Our target is a VOC domain-containing protein, or possibly just one domain of it. The site we are looking at is a surface of beta strands bordered by loops, with both hydrophobic and charged side chains.

Here is the target: MAAPFRKLEYLYVGTSDFERDLAYYRDVLKAELVWNLTGFGAHVAAFKVGLGPLLLIADHRPAPSCMPVYAVEDLDAAVRALKKRGWKPHGGRIEIPNGPCQPFEDPSGNRFAIFENVRPNVFR

And here is our starting design, an 87-residue helical minibinder: MSEEEEEELKEELELYAELAKRDVGNIFGDDDEELVEDFDEMLERRVERAANGNGEDLEELLNQILLFQWGILFSDDEEEIREMVRQ

Co-folded model of the target and the binder:
Amino acid sequence: MAAPFRKLEYLYVGTSDFERDLAYYRDVLKAELVWNLTGFGAHVAAFKVGLGPLLLIADHRPAPSCMPVYAVEDLDAAVRALKKRGWKPHGGRIEIPNGPCQPFEDPSGNRFAIFENVRPNVFR
Amino acid sequence: MSEEEEEELKEELELYAELAKRDVGNIFGDDDEELVEDFDEMLERRVERAANGNGEDLEELLNQILLFQWGILFSDDEEEIREMVRQ
Repeated sequence: MAAPFRKLEYLYVGTSDFERDLAYYRDVLKAELVWNLTGFGAHVAAFKVGLGPLLLIADHRPAPSCMPVYAVEDLDAAVRALKKRGWKPHGGRIEIPNGPCQPFEDPSGNRFAIFENVRPNVFR
Repeated sequence: MSEEEEEELKEELELYAELAKRDVGNIFGDDDEELVEDFDEMLERRVERAANGNGEDLEELLNQILLFQWGILFSDDEEEIREMVRQ
């Protein structure tokens, strides 16, 4: 049975200086700024850097860090199938704007998340 | 913006505001009831103002609530989450 991961939707990257890094992605990398939001003490900007996932820079994540976020077709089914293979979640299920989401870590401690995209037009 | 689009944003705002309150209650409800109550009251007040066009922008508040939910996902630090709740 193939892995349940359908699409890498987001890369969530920490920044130690939001304005400096915003300018870097915009001016040096020539990435397309999709949105730039401030709220609840955090700054996050989303960029299209190529044809892949949306890249988010955020000042409420450790820097450096990068968290891949994958869409799955059915989160409950994906979690059940993965648990049969020795996979373990990291912490509880949470709600992100697109839908329910389950963080996990690989054996080396790299953070990931999977989510079910029940609200596909958020921020798009 | 059409009336239909505005009504959809109000529905989304109500949904995401309830989800945010639920998350805060789940994280802090046993340990800091005052923080939960203050957040709920603040968010309900802002949602009401946005829905009535009274000093709060509907789309901006919705985007801030969505950002808050992503912040919970990506923070490993309860104190950082607590500071977000207080904003």

Every structure and every effect on binding comes from a computer model's judgment of the interface, and none is measured. At each step, a script makes one or more swaps in the parent sequence, the best design so far, and we compare the two. At the outset, the model cannot place the binder on the target with confidence.

## Step 1: position 39

We begin with F to E at position 39, in the binder's second helix, where we have no reliable contacts to go on. The variant shows poorer predicted binding and still has no settled position, so contacts cannot tell us why. We keep the starting sequence.

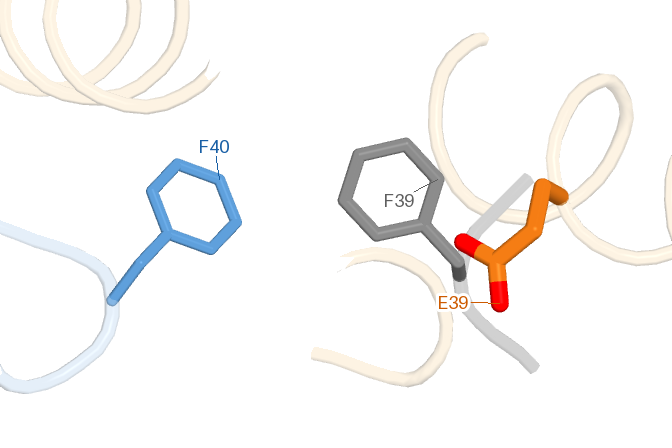
F to E at position 39 near target F40, with the old side chain gray, the new one orange and the target's residues blue. Each close-up shows one of several predicted models, with close polar atoms joined by dashes; the description keeps to bonds found in a majority of the models.

## Step 2: position 63

Next is N to P at position 63, in the third helix, again with no known contacts. With this swap, the binder is predicted to hold the target more tightly. It now docks, with P63 against the target's L37. Proline's rigid ring may help set the local backbone, though that is a guess. This becomes the parent sequence.

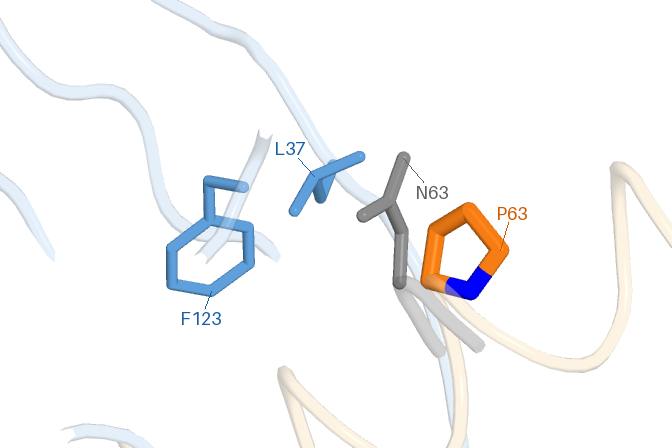
N to P at position 63, with target L37 and F123.

## Step 3: positions 70 and 71

In the third helix, we try W to F at position 70 and G to A at position 71. The tryptophan lies against target Y10, W35, L56, I96, P97 and F123, and the glycine's backbone hydrogen-bonds to target H60.

Predicted affinity stays about the same. F70 gives up target W35 and L56 but reaches Y12, while A71 rests on H60. The tryptophan's full bulk appears dispensable. The parent sequence stays.

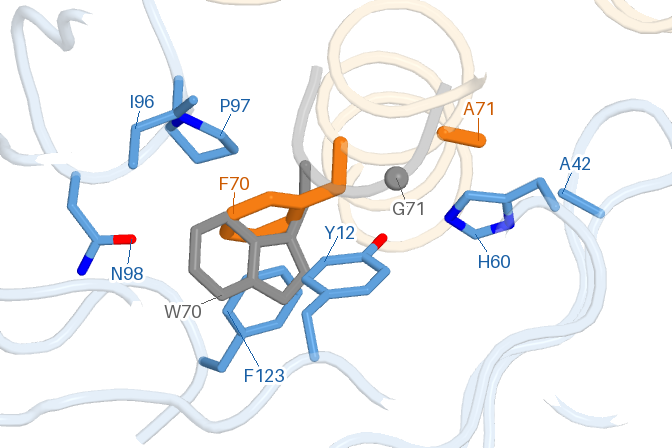
W to F at position 70 and G to A at position 71, with target Y12, H60, I96, P97 and F123.

## Step 4: position 74

Now consider F to W at position 74. This third-helix phenylalanine nestles among target Y12, M67, I94, I96, C101 and A113, with a backbone hydrogen bond to R61. Computed binding decreases, and the binder loses its defined placement. The larger ring may fit this hydrophobic pocket less well. We discard the swap.

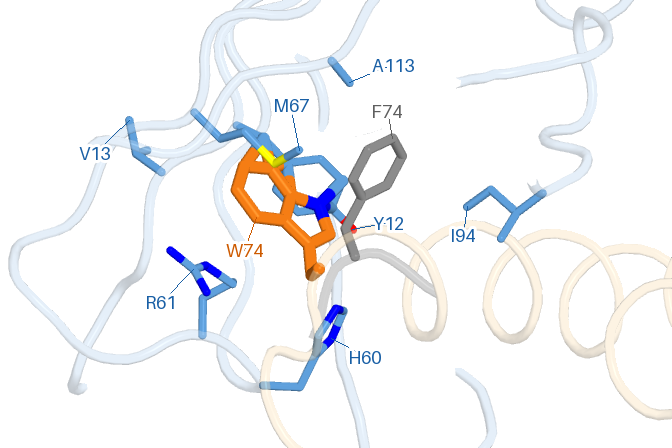
F to W at position 74, with target Y12, R61, M67, I94 and A113.

## Step 5: position 74

In the same pocket, we try F to N at position 74. Relative to the parent sequence, predicted engagement is reduced, and again the docking is uncertain. A small polar amide is probably a poor substitute for a ring among hydrophobic neighbours. F74 stays.

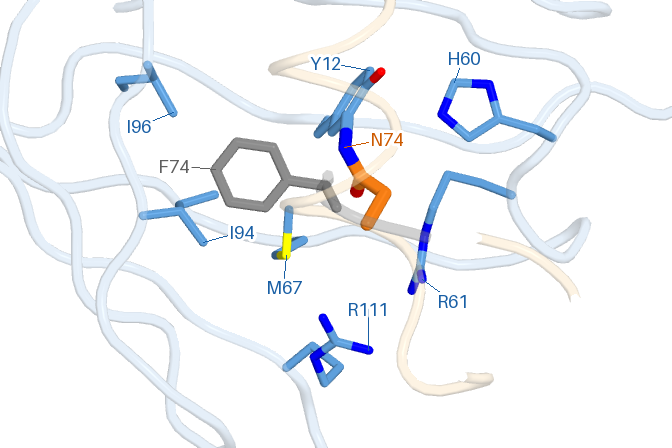
F to N at position 74, with target Y12, M67, I94 and I96.

## Step 6: positions 46 and 63

Here we combine R to W at position 46 with P to V at position 63. The arginine, in the second helix, only grazes target F40, and the proline sits on target L37. In the model, the pair seems to hurt badly. No reliable complex emerges, and we cannot say which swap is responsible. Both are dropped.

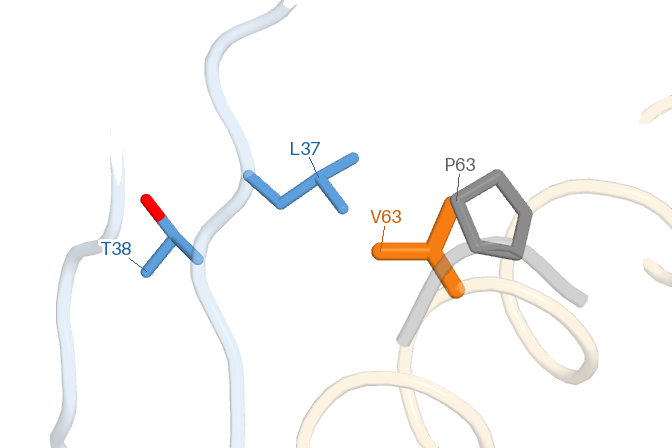
P to V at position 63, with target L37 and T38.

## Step 7: positions 67 and 70

Back in the third helix, we make L to V at position 67 and W to L at position 70. The leucine meets target L37, T38, G39 and V44, and the tryptophan spreads from target W35 to F123.

This variant shows far better predicted binding. V67 trades target V44 for A42, and L70 settles on target Y12, P97 and F123. Elsewhere, binder R22 gains a salt bridge to target E95, and binder I72 and L73 reach target I94 and Y12, respectively. Perhaps smaller hydrophobic side chains let the helix seat better, though the credit belongs to the pair. We carry both forward.

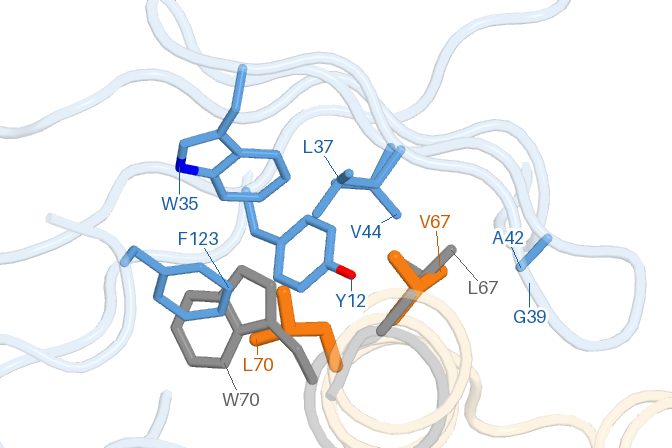
L to V at position 67 and W to L at position 70, with target Y12, W35, L37, A42, V44 and F123.

## Step 8: positions 16 and 76

We turn to Y to H at position 16 and D to E at position 76. The tyrosine, in the first helix, touches target P97, R119 and V122. The aspartate, in a loop, forms salt bridges with target R61 and R111.

With these swaps, the binder is expected to bind more tightly. H16 keeps target P97 and R119, while E76 rests on target P62 without the salt bridges. The contacts mostly shrink, so they do not explain the gain. Both swaps join the parent sequence.

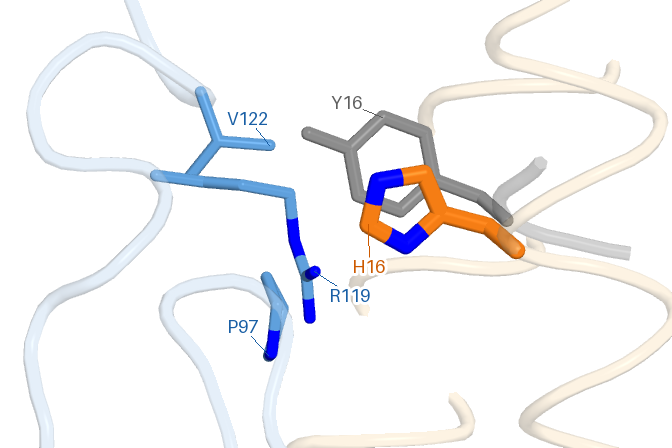
Y to H at position 16, with target P97, R119 and V122.

## Step 9: positions 15, 65, 68 and 74

These swaps come together: L to W at position 15, I to Y at position 65, F to M at position 68 and F to I at position 74. L15 brushes target R119, I65 brushes target F40, and F68 leans fully on F40. F74 now lies against target Y12, R61 and M67.

Predicted affinity falls sharply. Yet W15 contacts target R119, and Y65 and M68 both meet target F40. I74 exchanges target M67 for H60, and binder L73 loses target P103. The added bulk may shift the binder, but no single swap is isolated. We keep none.

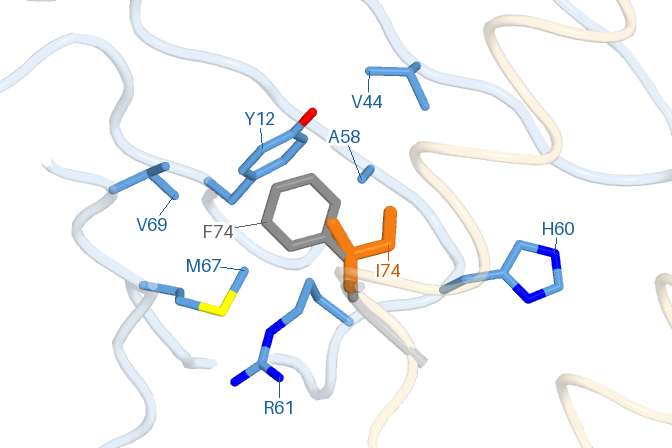
F to I at position 74, with target Y12, H60, R61 and M67.

## Step 10: positions 12, 23, 64 and 75

Next come E to R at position 12, D to E at position 23, Q to R at position 64 and S to H at position 75. E12 has no lasting contact. D23, in the first helix, touches target I94 and hydrogen-bonds to the backbone of E95. Q64 lies on target G39 and F40, and S75 skims target H60, R61 and R111.

Computed binding drops steeply. R12 and H75 hydrogen-bond to the backbones of target V122 and H60, respectively, and E23 keeps the bond to E95. But R64 loses target F40, and binder L70 loses target Y12. New hydrogen bonds may not make up for lost packing. The parent sequence stands.

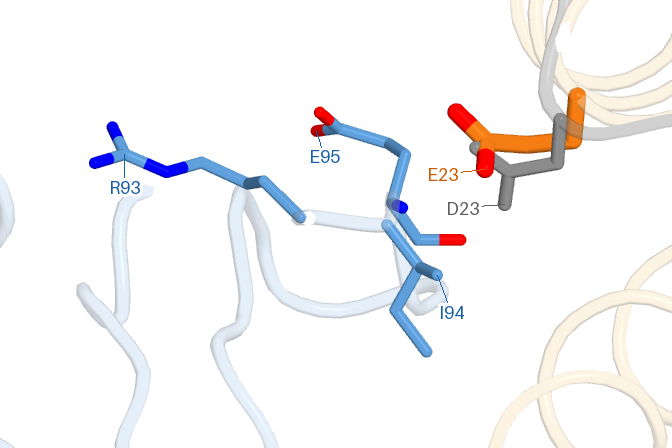
D to E at position 23, with target R93, I94 and E95.

## Step 11: positions 19, 44, 63 and 68

Now we take L to F at position 19, E to D at position 44, P to N at position 63 and F to L at position 68. L19 touches target E95, P63 touches target L37, and F68 touches target F40. E44 has no stable partner.

Predicted engagement improves on the parent sequence. The new residues keep the same partners, and D44 still has none. Binder F39 now reaches target F40, and binder Q69 hydrogen-bonds to the backbone of target E95, which suggests a subtle reseating. Notice that position 63 is asparagine again, so the proline that helped earlier is not required here. We adopt the whole set.

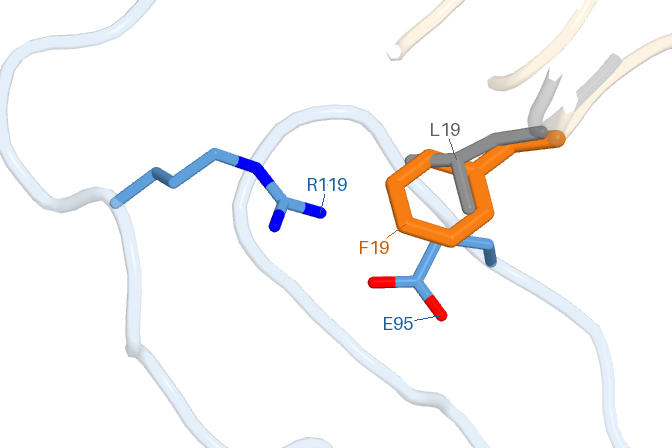
L to F at position 19, with target E95 and R119.

## Step 12: positions 12, 63, 74 and 76

We try E to N at position 12, N to E at position 63, F to I at position 74 and E to D at position 76. E12 grazes target V122, N63 sits on target L37, and E76 skims target R61, P62 and R111. F74 spans target Y12, V13, G14, A58, H60, R61 and M67.

In the model, the set seems to make little difference. N12 makes no steady contact, and E63 keeps target L37. I74 holds only target Y12, H60 and R61, while D76 restores the salt bridges to target R61 and R111. These may offset the lost packing. So isoleucine at 74 can be tolerated, but we leave the parent sequence as it is.

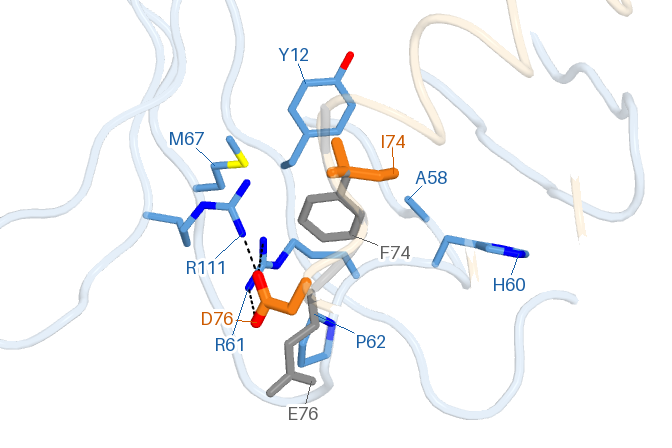
F to I at position 74 and E to D at position 76, with target Y12, H60, R61, M67 and R111.

## Step 13: positions 70 and 80

Here we have L to M at position 70 and E to D at position 80. L70 rests on target Y12, P97 and F123, while E80, in the fourth helix, makes glancing contact with target H60, R61 and P62.

The variant shows essentially unchanged predicted binding. M70 keeps the leucine's partners and adds target W35, and D80 only brushes target H60. A flexible hydrophobic chain apparently serves about as well as leucine. Neither swap is kept.

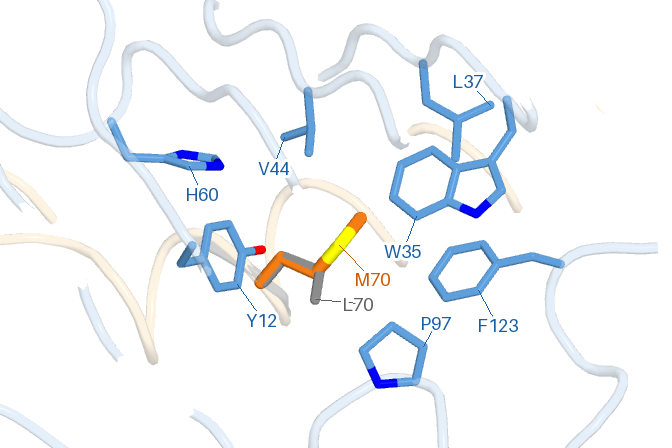
L to M at position 70, with target Y12, W35, P97 and F123.

## Step 14: positions 71 and 74

We pair G to I at position 71 with F to W at position 74. The glycine just reaches target H60, and the phenylalanine fills its pocket beside target Y12 and M67.

The binder is now predicted to hold on more loosely. I71 meets target A42 and H60, and W74 keeps all the phenylalanine's partners. However, binder L73 loses target C101, S75 loses its backbone bond to target R111, and M84 loses target F40. Extra bulk may be nudging the neighbours away. We drop both swaps.

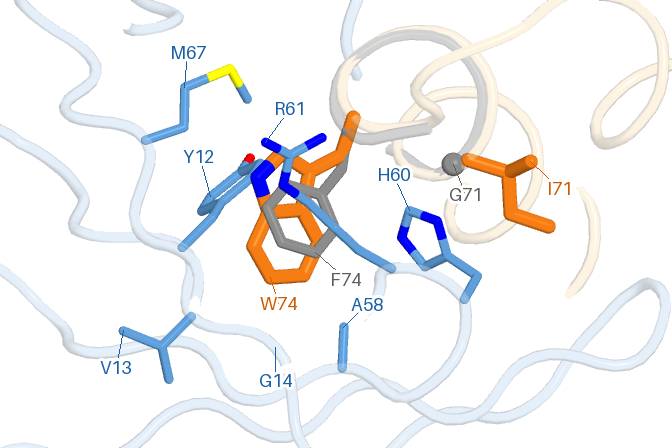
G to I at position 71 and F to W at position 74, with target Y12, A58, H60, R61 and M67.

## Step 15: position 76

Next is E to F at position 76, the loop residue lightly touching target R61, P62 and R111. This lowers predicted affinity. F76 only grazes target H60, and binder F39 loses target F40. An acid probably suits this arginine-rich edge better than a ring with little to pack against. E76 stays.

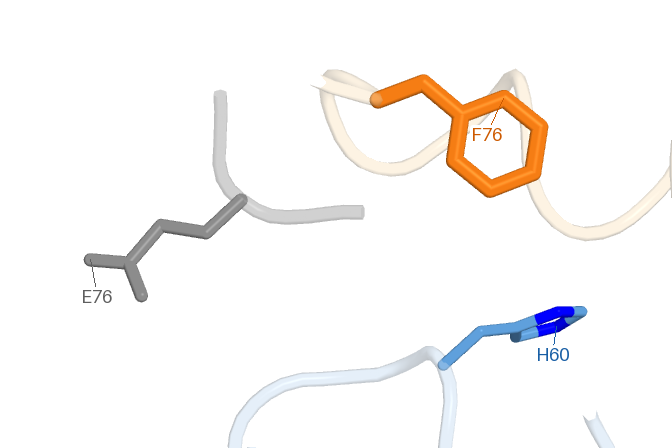
E to F at position 76, with target H60 and the old binder laid onto the new pose.

## Step 16: positions 19 and 66

We combine F to L at position 19 with L to D at position 66. F19 touches target E95, and L66, in the third helix, lies on target P97, V122 and F123.

Computed binding decreases. L19 keeps target E95, but D66 loses target V122. Putting a charge against this hydrophobic patch is a plausible cost, although undoing the earlier swap at 19 may also matter. We keep neither.

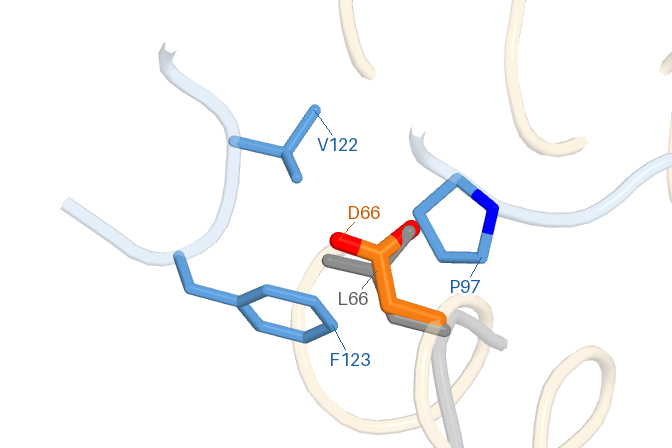
L to D at position 66, with target P97, V122 and F123.

## Step 17: positions 23 and 42

Now we make D to V at position 23 and M to Y at position 42. D23 touches target I94 and hydrogen-bonds to the backbone of E95, while M42, in the second helix, sits on target F40.

Predicted engagement is reduced. Y42 still meets target F40, but V23 has no steady contact, and binder R22 loses its salt bridge to target E95. Valine's side chain cannot hydrogen-bond, which may loosen the first helix, though the tyrosine could contribute. Both are set aside.

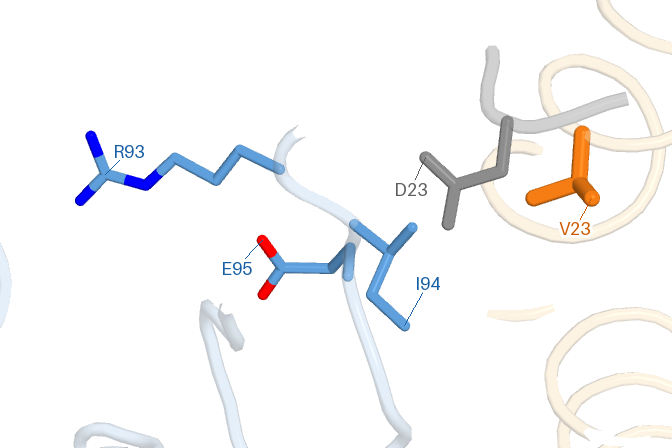
D to V at position 23, with target R93, I94 and E95.

## What this target wants

The best design is the one from step 11. Its predicted binding is far better than the start's, and the model is confident in its interface. It carries H16, F19, D44, V67, L68, L70 and E76, with position 63 back at asparagine.

Here is its sequence: MSEEEEEELKEELELHAEFAKRDVGNIFGDDDEELVEDFDEMLDRRVERAANGNGEDLEELLNQILVLQLGILFSEDEEEIREMVRQ

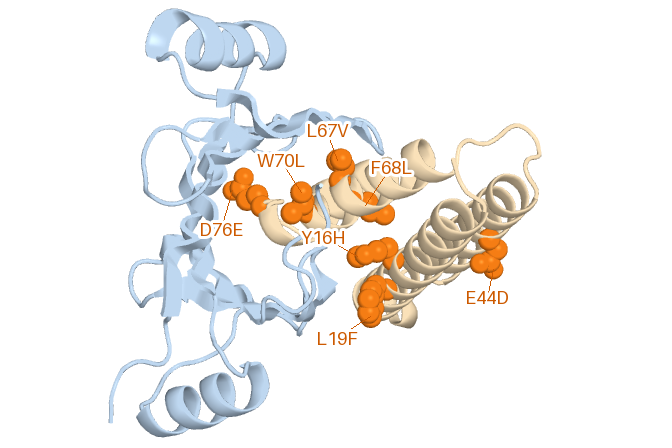
The whole final complex, with the target pale blue, the binder pale orange and the side chains that differ from the start as orange spheres.

The predictions favor a hydrophobic third helix with moderately sized side chains. Valine at 67 fits by target L37, leucine or methionine at 70 by target Y12, P97 and F123, and leucine at 66 by target V122. Binder L73 sits among target M67, I94, I96 and C101. Phenylalanine at 74 covers the pocket beside target Y12, and isoleucine matches it only alongside other swaps.

Around that core, binder F39, M42, L68 and M84 gather on target F40. Binder R22, D23 and Q69 supply a salt bridge and hydrogen bonds to target E95, and an acid is favored at 76, near target R61 and R111.

The predictions argue against tryptophan or asparagine at 74 and phenylalanine at 76. More tentatively, since these came with other swaps, they discourage a charge at 66, bulk at 71 and the loss of aspartate at 23. Extra contacts alone do not ensure better predicted binding: this target seems to favor side chains that fit while leaving their neighbours in place.